# Substitutions in an antibody Fv against a nuclear transport factor 2 family protein

The target is a nuclear transport factor 2 family protein from an unclassified Streptomyces.

Target sequence: MSDENRNIVRQALATLLETGSTEALAPLLSEGFTHHRPGGITSTKAEWLAAVEAAIAPTAGMEVGIDHLLADGDHVVVHSRRGLPDGGPEIVVVDLWRVEQGLIAEGWEVIEPVARAAANLSWWEPDAG

Starting Fv, numbered sequentially along each chain: VH: QVQLVQSGAEVKKPGASVKVSCKASGYNFTDFAIHWVRQAPGQGLEWMGWISAYNGYTNFAQIFQGRVTLTRDTSISTAYMDLNRLKSDDTAVYYCARLLQLFGFFFFSIMDVWGAGTTVTVSS VL: DIQMTQSPSSLSASVGDRVTITCQASQDIGINLNWYQQQPGKAPKLLIYDADTLDTGVPSRFSGSGSGTDFTFTISSLQPEDIGTYYCQQSYRGHTFGGGTKLEIK

Folding the sequences together gives this model.
Amino acid sequence: MSDENRNIVRQALATLLETGSTEALAPLLSEGFTHHRPGGITSTKAEWLAAVEAAIAPTAGMEVGIDHLLADGDHVVVHSRRGLPDGGPEIVVVDLWRVEQGLIAEGWEVIEPVARAAANLSWWEPDAG
Amino acid sequence: QVQLVQSGAEVKKPGASVKVSCKASGYNFTDFAIHWVRQAPGQGLEWMGWISAYNGYTNFAQIFQGRVTLTRDTSISTAYMDLNRLKSDDTAVYYCARLLQLFGFFFFSIMDVWGAGTTVTVSS
Amino acid sequence: DIQMTQSPSSLSASVGDRVTITCQASQDIGINLNWYQQQPGKAPKLLIYDADTLDTGVPSRFSGSGSGTDFTFTISSLQPEDIGTYYCQQSYRGHTFGGGTKLEIK
Repeated sequence: MSDENRNIVRQALATLLETGSTEALAPLLSEGFTHHRPGGITSTKAEWLAAVEAAIAPTAGMEVGIDHLLADGDHVVVHSRRGLPDGGPEIVVVDLWRVEQGLIAEGWEVIEPVARAAANLSWWEPDAG
Repeated sequence: QVQLVQSGAEVKKPGASVKVSCKASGYNFTDFAIHWVRQAPGQGLEWMGWISAYNGYTNFAQIFQGRVTLTRDTSISTAYMDLNRLKSDDTAVYYCARLLQLFGFFFFSIMDVWGAGTTVTVSS
Repeated sequence: DIQMTQSPSSLSASVGDRVTITCQASQDIGINLNWYQQQPGKAPKLLIYDADTLDTGVPSRFSGSGSGTDFTFTISSLQPEDIGTYYCQQSYRGHTFGGGTKLEIK
């Protein structure tokens, strides 16, 4: 994706944050856009954009660091660390995006709270009861 | 139009405190963090810390822990930086800057709008 | 805090020259590096974000590259209006700046 396209997206998102309206962001997503999270949780374009709007203020000032940005064909993987603004623990996020005909068509997101990562390994070490 | 307007120049003596204001306009104040950056005469930029305009959570560079207090008043869209126990080497221009950051497909974290700066002079 | 080592601290070049400035981070910061220009008497202005992406309206003679700990900023053909001080800034953890590179025209 070109620098010009990245800046168009950046300006659209700045407009979203400044106004609270997804009008500038919505055209970047396909009409059939679908977003997924573990447990079979699926959001339509409208539902996902509404969730984005609701998250703006609570995440103001959240630290975001990209550890890896990888692309292969139509898919982009973003592996990031995020520091929550309320002094909560860091989270690790993996976002997988599928692009089709220049639009974002589908997304998958996995979130792992860093403070609880060790507890998630119990299935590898099942001897403790 | 989006802008950050800072309070005027201050002259202080060693040991005093200073409070610099940063009033935001043209955008929804609670949706962004405000960062504070200073620049001593002839020196580079030094990041001091940030405040969430939404809930007031703060984070500071280690060297400023215990000397700087960041606050905000959402009713007037204004952030404040208080620096206490001033020393002559605190003489600097103090900037506020809005942090623009994003999640999802396009990640960035940039200071996209800056105030014009507030000169604080500490002299005996 | 993550330390950013920027070099050179000052640089003098002629119009049309290729200019290169480097930054080194004290730890792996991925691509989380921005470049700012500060002209005398003004607040800093963003030029490049995420190591290599030019901000809107920034001329194509500016470019950035790198990842991990080593980053490079280049002006392919120096122009008179490019005078000022250039700063790298990491955004991986905190927002620390490099020491700056003062660019002067011969």

All structures and binding effects described here are computed, not measured.

## Round 1: H:L102F, H:F103L and H:F107P

Three substitutions alter CDR-H3 (H: and L: mark the binder's heavy and light chains, and target residues have no prefix). H:Leu102 rests against Leu13, and H:Phe103 against Thr59, Met62, Val64 and Arg82. H:Phe107 covers Val64, Ile66, Val78, Ser80 and Arg82.

Predicted binding is stronger, and this design becomes the running best. H:Phe102 reaches Leu25 as well as Leu13. H:Leu103 keeps most of the old packing and forms a backbone hydrogen bond to Arg82, while H:Pro107 retains Val64, Ile66 and Val78. Several heavy-chain contacts with Glu18 disappear. Shifting bulk from the target's strands toward its helices may improve the fit, although no single substitution can be credited.

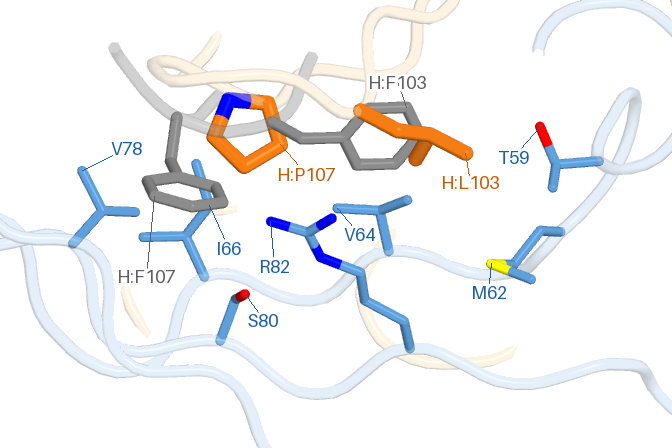
H:F107P and H:F103L near Met62, Val64, Ile66 and Arg82, with old side chains gray, new ones orange and target residues blue. These views use one predicted model apiece and draw its polar contacts as dashes; the description keeps to bonds found in a majority of the models.

## Round 2: H:F108I

Isoleucine replaces H:Phe108, whose ring lies against the helical residues Leu13 and Leu17.

Predicted affinity falls, so the phenylalanine stays. H:Ile108 touches Arg10 instead of the two leucines. The shorter side chain probably cannot cover this nonpolar patch as the ring does.

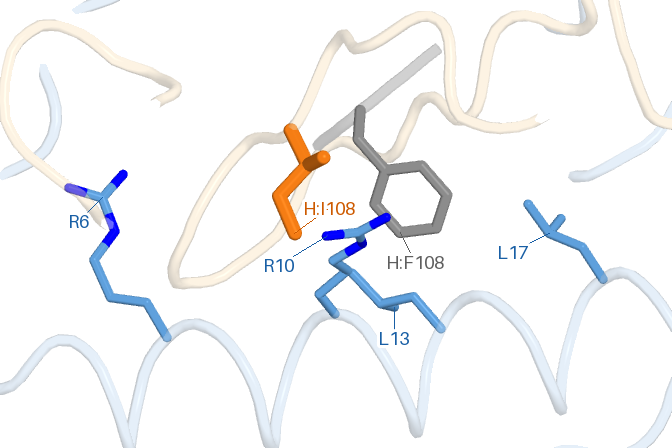
H:F108I with Arg6, Arg10, Leu13 and Leu17.

## Round 3: H:S52F and L:Y92D

H:Ser52 in CDR-H2 only grazes Ala60. L:Tyr92 in CDR-L3 lies across Gly65, Asp67 and Arg81, hydrogen bonding to Asp67 and, through its backbone, to Arg81.

The variant is a far poorer predicted binder and is discarded. It cannot be placed reliably on the target, so its contacts are unknown. An aspartate beside Asp67 would plausibly trade packing for charge repulsion, though the added ring in CDR-H2 could also crowd Ala60.

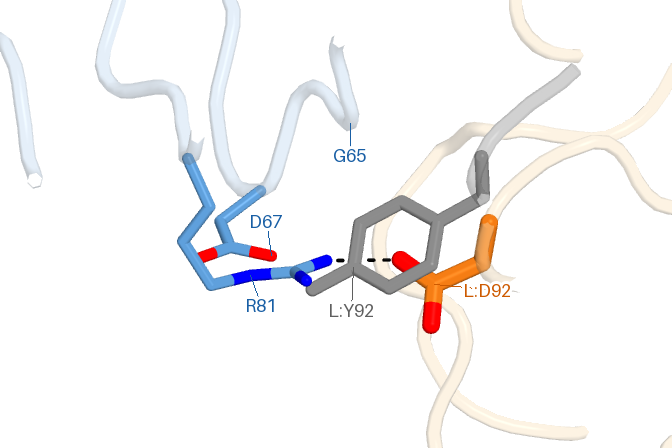
L:Y92D with Gly65, Asp67 and Arg81.

## Round 4: H:T30M, H:D31L and H:N59R

In CDR-H1, H:Thr30 brushes Ala57 and Ala60, and H:Asp31 sits against Ile56. H:Asn59 in CDR-H2 makes marginal contact with Glu63 and Pro85.

Together the substitutions are predicted to destabilize the complex, and none is kept. H:Met30 remains peripheral, H:Leu31 adds Ala57, and H:Arg59 forms a salt bridge with Glu63. These apparently favorable contacts do not explain the result.

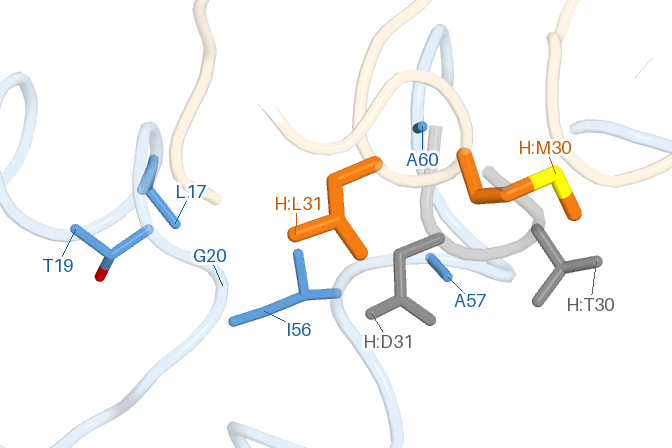
H:D31L and H:T30M with Gly20, Ile56, Ala57 and Ala60.

## Round 5: H:L100F and H:F105D

Both positions lie in CDR-H3. H:Leu100 touches Leu17, while H:Phe105 nestles among Val9, Leu28, Trp48, Trp97 and Ile104, its backbone hydrogen bonded to Trp97.

Predicted binding is much weaker, and the running best stands. No dependable model of the complex emerges. A likely cause is the cost of stripping water from a carboxylate in such nonpolar surroundings, but the larger H:Phe100 may contribute.

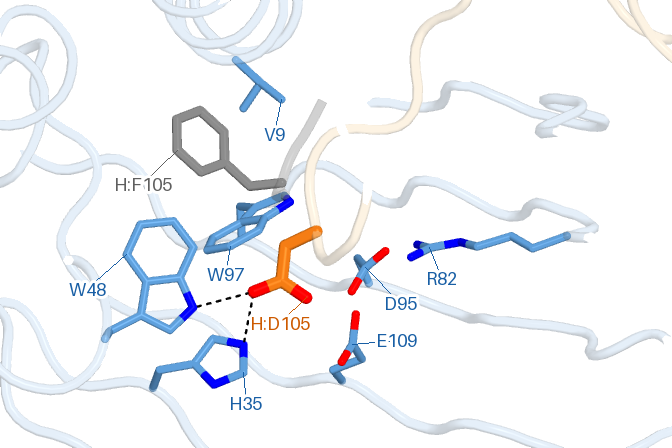
H:F105D with Val9, Trp48, Asp95 and Trp97.

## Round 6: H:F106D

Aspartate replaces H:Phe106, which contacts Val9, Arg10 and Leu13 on a helix and Leu69 on a strand.

Predicted affinity falls sharply, and the substitution is dropped. The binding geometry becomes uncertain. Although Arg10 offers a positive charge nearby, the position appears to need hydrophobic packing more than a possible ion pair.

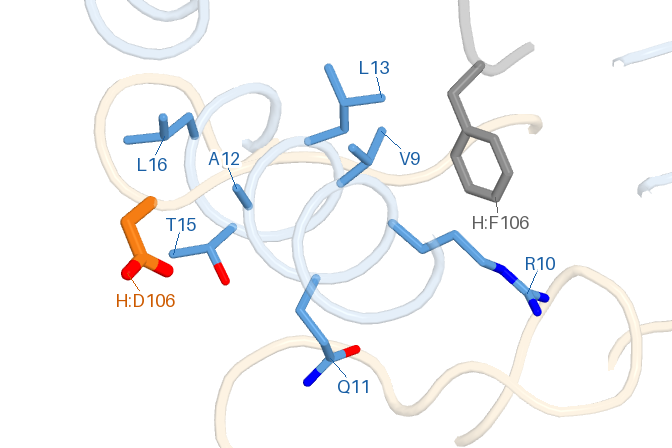
H:F106D, laid onto the earlier design's pose, with Val9, Arg10 and Leu13.

## Round 7: H:Y54A and H:F105L

Two aromatic residues become smaller. H:Tyr54 in CDR-H2 leans on Ala57 and Pro58, and H:Phe105 occupies its site among Val9, Leu28, Trp48, Trp97 and Ile104.

This design is a poorer predicted binder, so both rings stay. H:Ala54 scarcely reaches Ala57, and H:Leu105 holds only Trp97 and Ile104, without the backbone hydrogen bond. Reduced packing at either site could account for the decline.

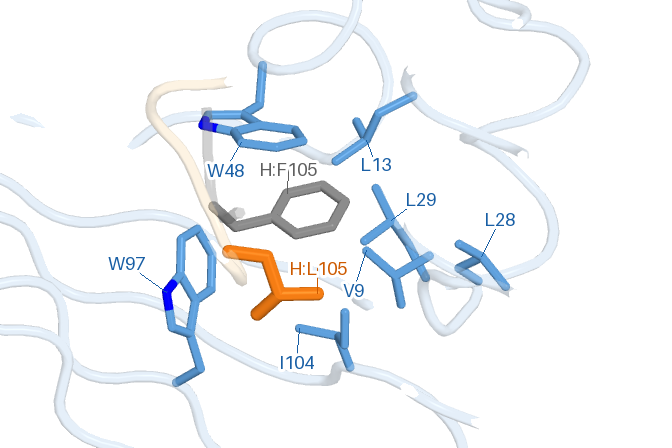
H:F105L with Val9, Leu28, Trp48, Trp97 and Ile104.

## Round 8: H:R98N

Asparagine replaces H:Arg98 at the base of CDR-H3. The arginine pairs with Glu18 in the starting design but has no consistent target contact in the running best.

The substitution is predicted to destabilize the complex greatly and is not retained. No trustworthy pose is found, and direct contacts do not explain the loss. The arginine may support the loop's shape or provide longer-range attraction to Glu18.

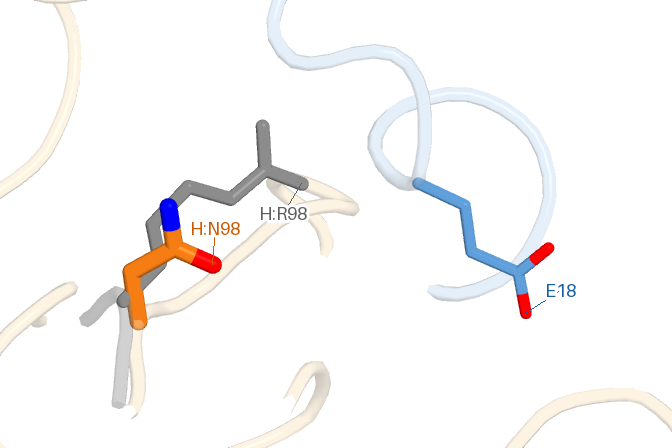
H:R98N, laid onto the earlier design's pose, with Glu18.

## Round 9: H:F106I

H:Phe106, lying against Val9, Arg10, Leu13 and Leu69, now becomes isoleucine.

Predicted affinity rises, and H:F106I joins the running best. H:Ile106 touches only Arg10 and Leu69, and H:Pro107 loses Val78, so extra contact is not the explanation. Perhaps a compact, beta-branched side chain suits the local loop geometry while preserving the nonpolar character that aspartate lacks.

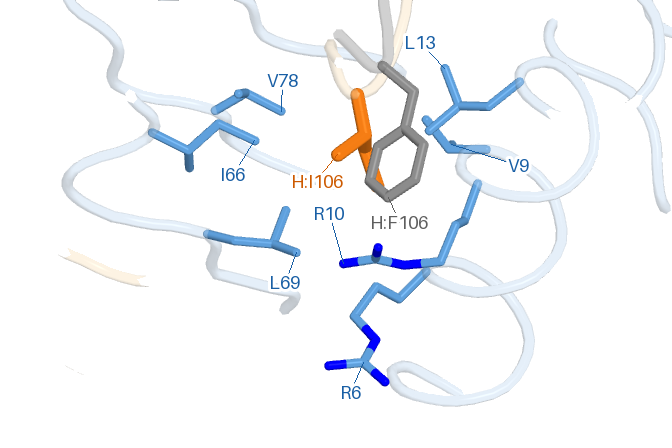
H:F106I with Val9, Arg10, Leu13 and Leu69.

## Round 10: H:F102Y, L:D52Q and L:G94Y

H:Phe102 lies against Leu13 and Leu25. L:Asp52 in CDR-L2 just reaches Arg6, and the backbone of L:Gly94 in CDR-L3 hydrogen bonds to Glu63.

Predicted binding is far weaker, and all three are set aside. The variant has no well-defined placement on the target. A hydroxyl buried between leucines could be costly, as could a bulky residue in place of glycine, but the effects cannot be separated.

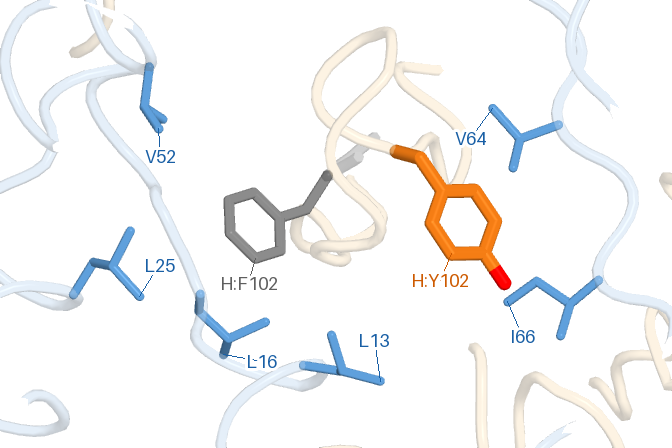
H:F102Y with Leu13, Leu16, Leu25 and Val52.

## Round 11: H:I106L and H:S109T

Two conservative substitutions fall in CDR-H3. H:Ile106 contacts Arg10 and Leu69, while H:Ser109 skims Met62 and Val64.

The result is a much poorer predicted binder, leaving the running best unchanged. H:Leu106 moves to Leu13 and Trp97, and H:Thr109 settles on Val64. Despite some gains elsewhere, H:Leu103 loses Met62 and its hydrogen bond to Arg82, and H:Phe105 loses Val9. Altered branching at either position may reseat the whole loop.

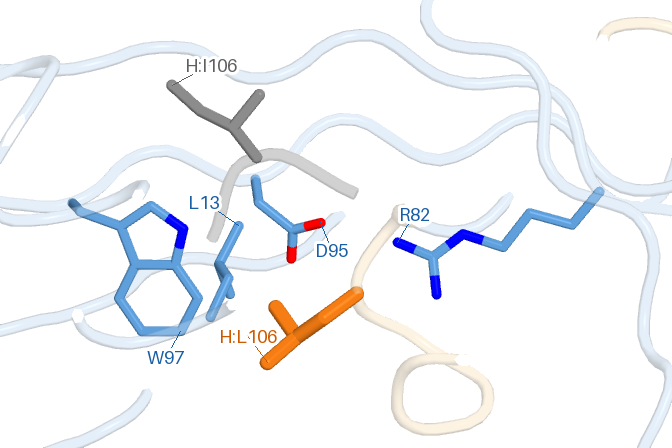
H:I106L, with the old binder laid onto the new pose, near Leu13, Arg82, Asp95 and Trp97.

## Round 12: H:D31H and L:T56N

H:Asp31 in CDR-H1 rests on Ile56, and L:Thr56 in CDR-L2 makes no lasting contact with the target.

The pair is predicted to stabilize the complex, and both enter the running best. H:His31 contacts Ile56 and Ala57 and hydrogen bonds to the backbone of Gly20. L:Asn56 lies against Gln11, hydrogen bonding to its backbone and to Thr15. These new polar links probably secure the edges of the interface, though their separate shares are unknown. Unlike the leucine of round 4, histidine offers side-chain hydrogen bonding as well as packing.

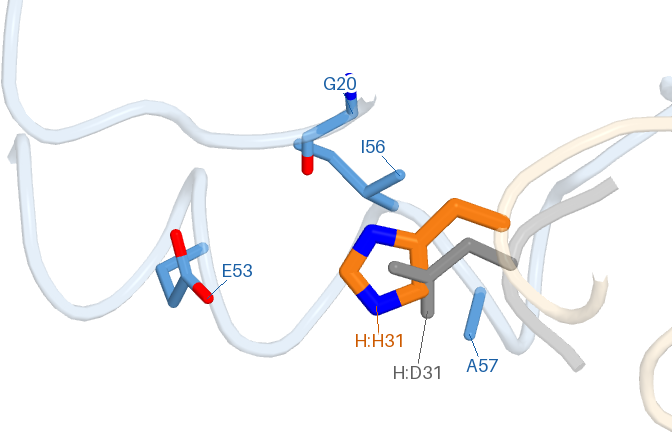
H:D31H with Gly20, Glu53, Ile56 and Ala57.

## Round 13: H:T30G, H:S52E and H:L103Q

H:Thr30 lightly touches Ala57, and H:Ser52 grazes Ala57 and Ala60. H:Leu103 sits against Thr59 and Met62, its backbone hydrogen bonded to Arg82.

Predicted affinity falls steeply, and none of the three is carried forward. H:Gly30 stays marginal, and H:Glu52 meets Ala60 and Gly61. H:Gln103 keeps Met62 and hydrogen bonds to Arg82 but loses Thr59, while CDR-L3 gives up some packing on Asp67 and Arg81. An unpaired charge in CDR-H2 and a polar amide in place of leucine are both plausible penalties.

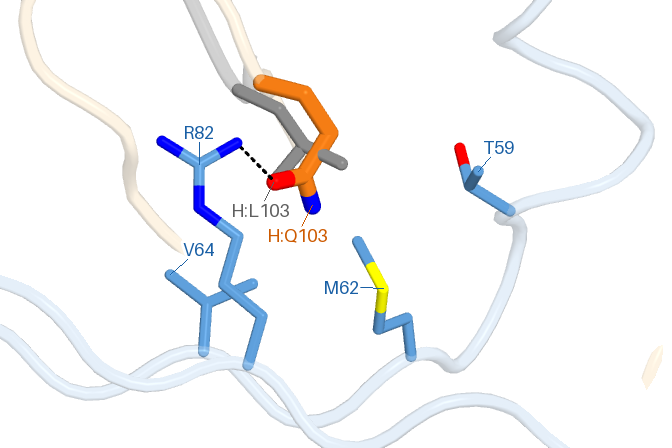
H:L103Q with Thr59, Met62, Val64 and Arg82.

## Round 14: H:F102M, H:I106L and H:F108W

In the running best, H:Phe102 contacts Leu13, Leu17 and Leu25. H:Ile106 now reaches Arg6, Arg10, Leu69, Val76 and Val78, and H:Phe108 covers Leu13 and Ala14.

Predicted binding is much weaker, so the variant is discarded. H:Met102 retains only Leu17, H:Leu106 contacts Arg10, Leu13 and Val78, and H:Trp108 finds no new partners. H:Pro107 loses Ile66, and H:Leu103 again loses its hydrogen bond to Arg82. The resemblance to round 11 suggests that H:I106L displaces the loop, although it is never tested alone.

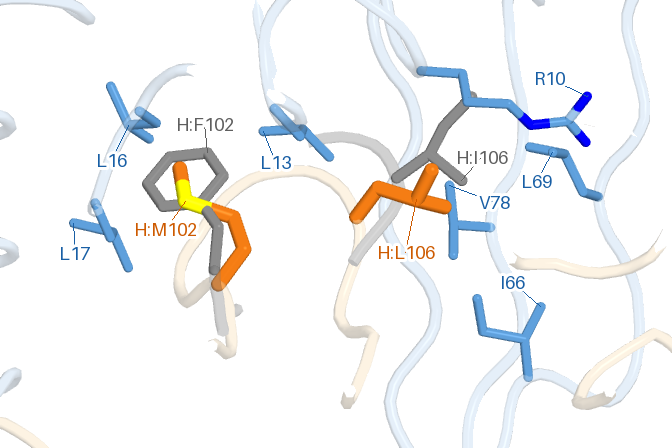
H:I106L and H:F102M with Arg10, Leu13, Leu17, Leu69 and Val78.

## The final design

The best design overall comes from round 12 and is a far better predicted binder than the start. It carries H:D31H, H:L102F, H:F103L, H:F106I, H:F107P and L:T56N, and its interface is modelled with confidence.

Final sequence: VH: QVQLVQSGAEVKKPGASVKVSCKASGYNFTHFAIHWVRQAPGQGLEWMGWISAYNGYTNFAQIFQGRVTLTRDTSISTAYMDLNRLKSDDTAVYYCARLLQFLGFIPFSIMDVWGAGTTVTVSS VL: DIQMTQSPSSLSASVGDRVTITCQASQDIGINLNWYQQQPGKAPKLLIYDADTLDNGVPSRFSGSGSGTDFTFTISSLQPEDIGTYYCQQSYRGHTFGGGTKLEIK

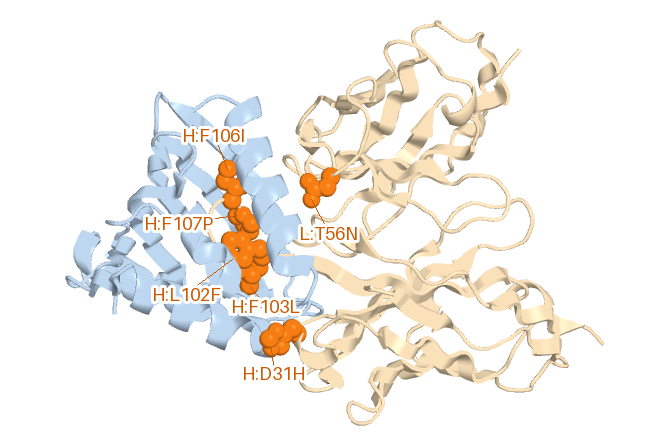
The whole final complex, with the target pale blue, the binder pale orange and side chains that differ from the start as orange spheres.

## What this target wants from a binder

The predictions favor a hydrophobic CDR-H3 shaped to meet both the target's helices and its strands. Phenylalanine suits H:102 and H:108 against the patch around Leu13, and H:105 beside Val9, Trp97 and Ile104. Smaller nonpolar residues suit the positions between them: isoleucine at H:106 and, as part of a combined change, leucine at H:103 and proline at H:107. Arginine is favored at H:98, where it finally hydrogen bonds to the backbone of Glu18.

Around this core, the favored design combines packing with hydrogen bonds, often to the target's backbone. H:His31 engages Gly20, L:Asn56 engages Gln11 and Thr15, and L:Tyr92 engages Asp67 and Arg81. It also keeps H:Tyr54 on Ala57 and Pro58, and small residues at H:52 and L:94, though these are only varied alongside other positions.

The clearest things to avoid are aspartate at H:106, isoleucine at H:108 and asparagine at H:98. Combined substitutions also argue against added polarity at H:102, H:103 and H:105, and against leucine at H:106. Overall, predicted affinity seems to depend more on the shape and nonpolar character of CDR-H3 than on simply adding contacts.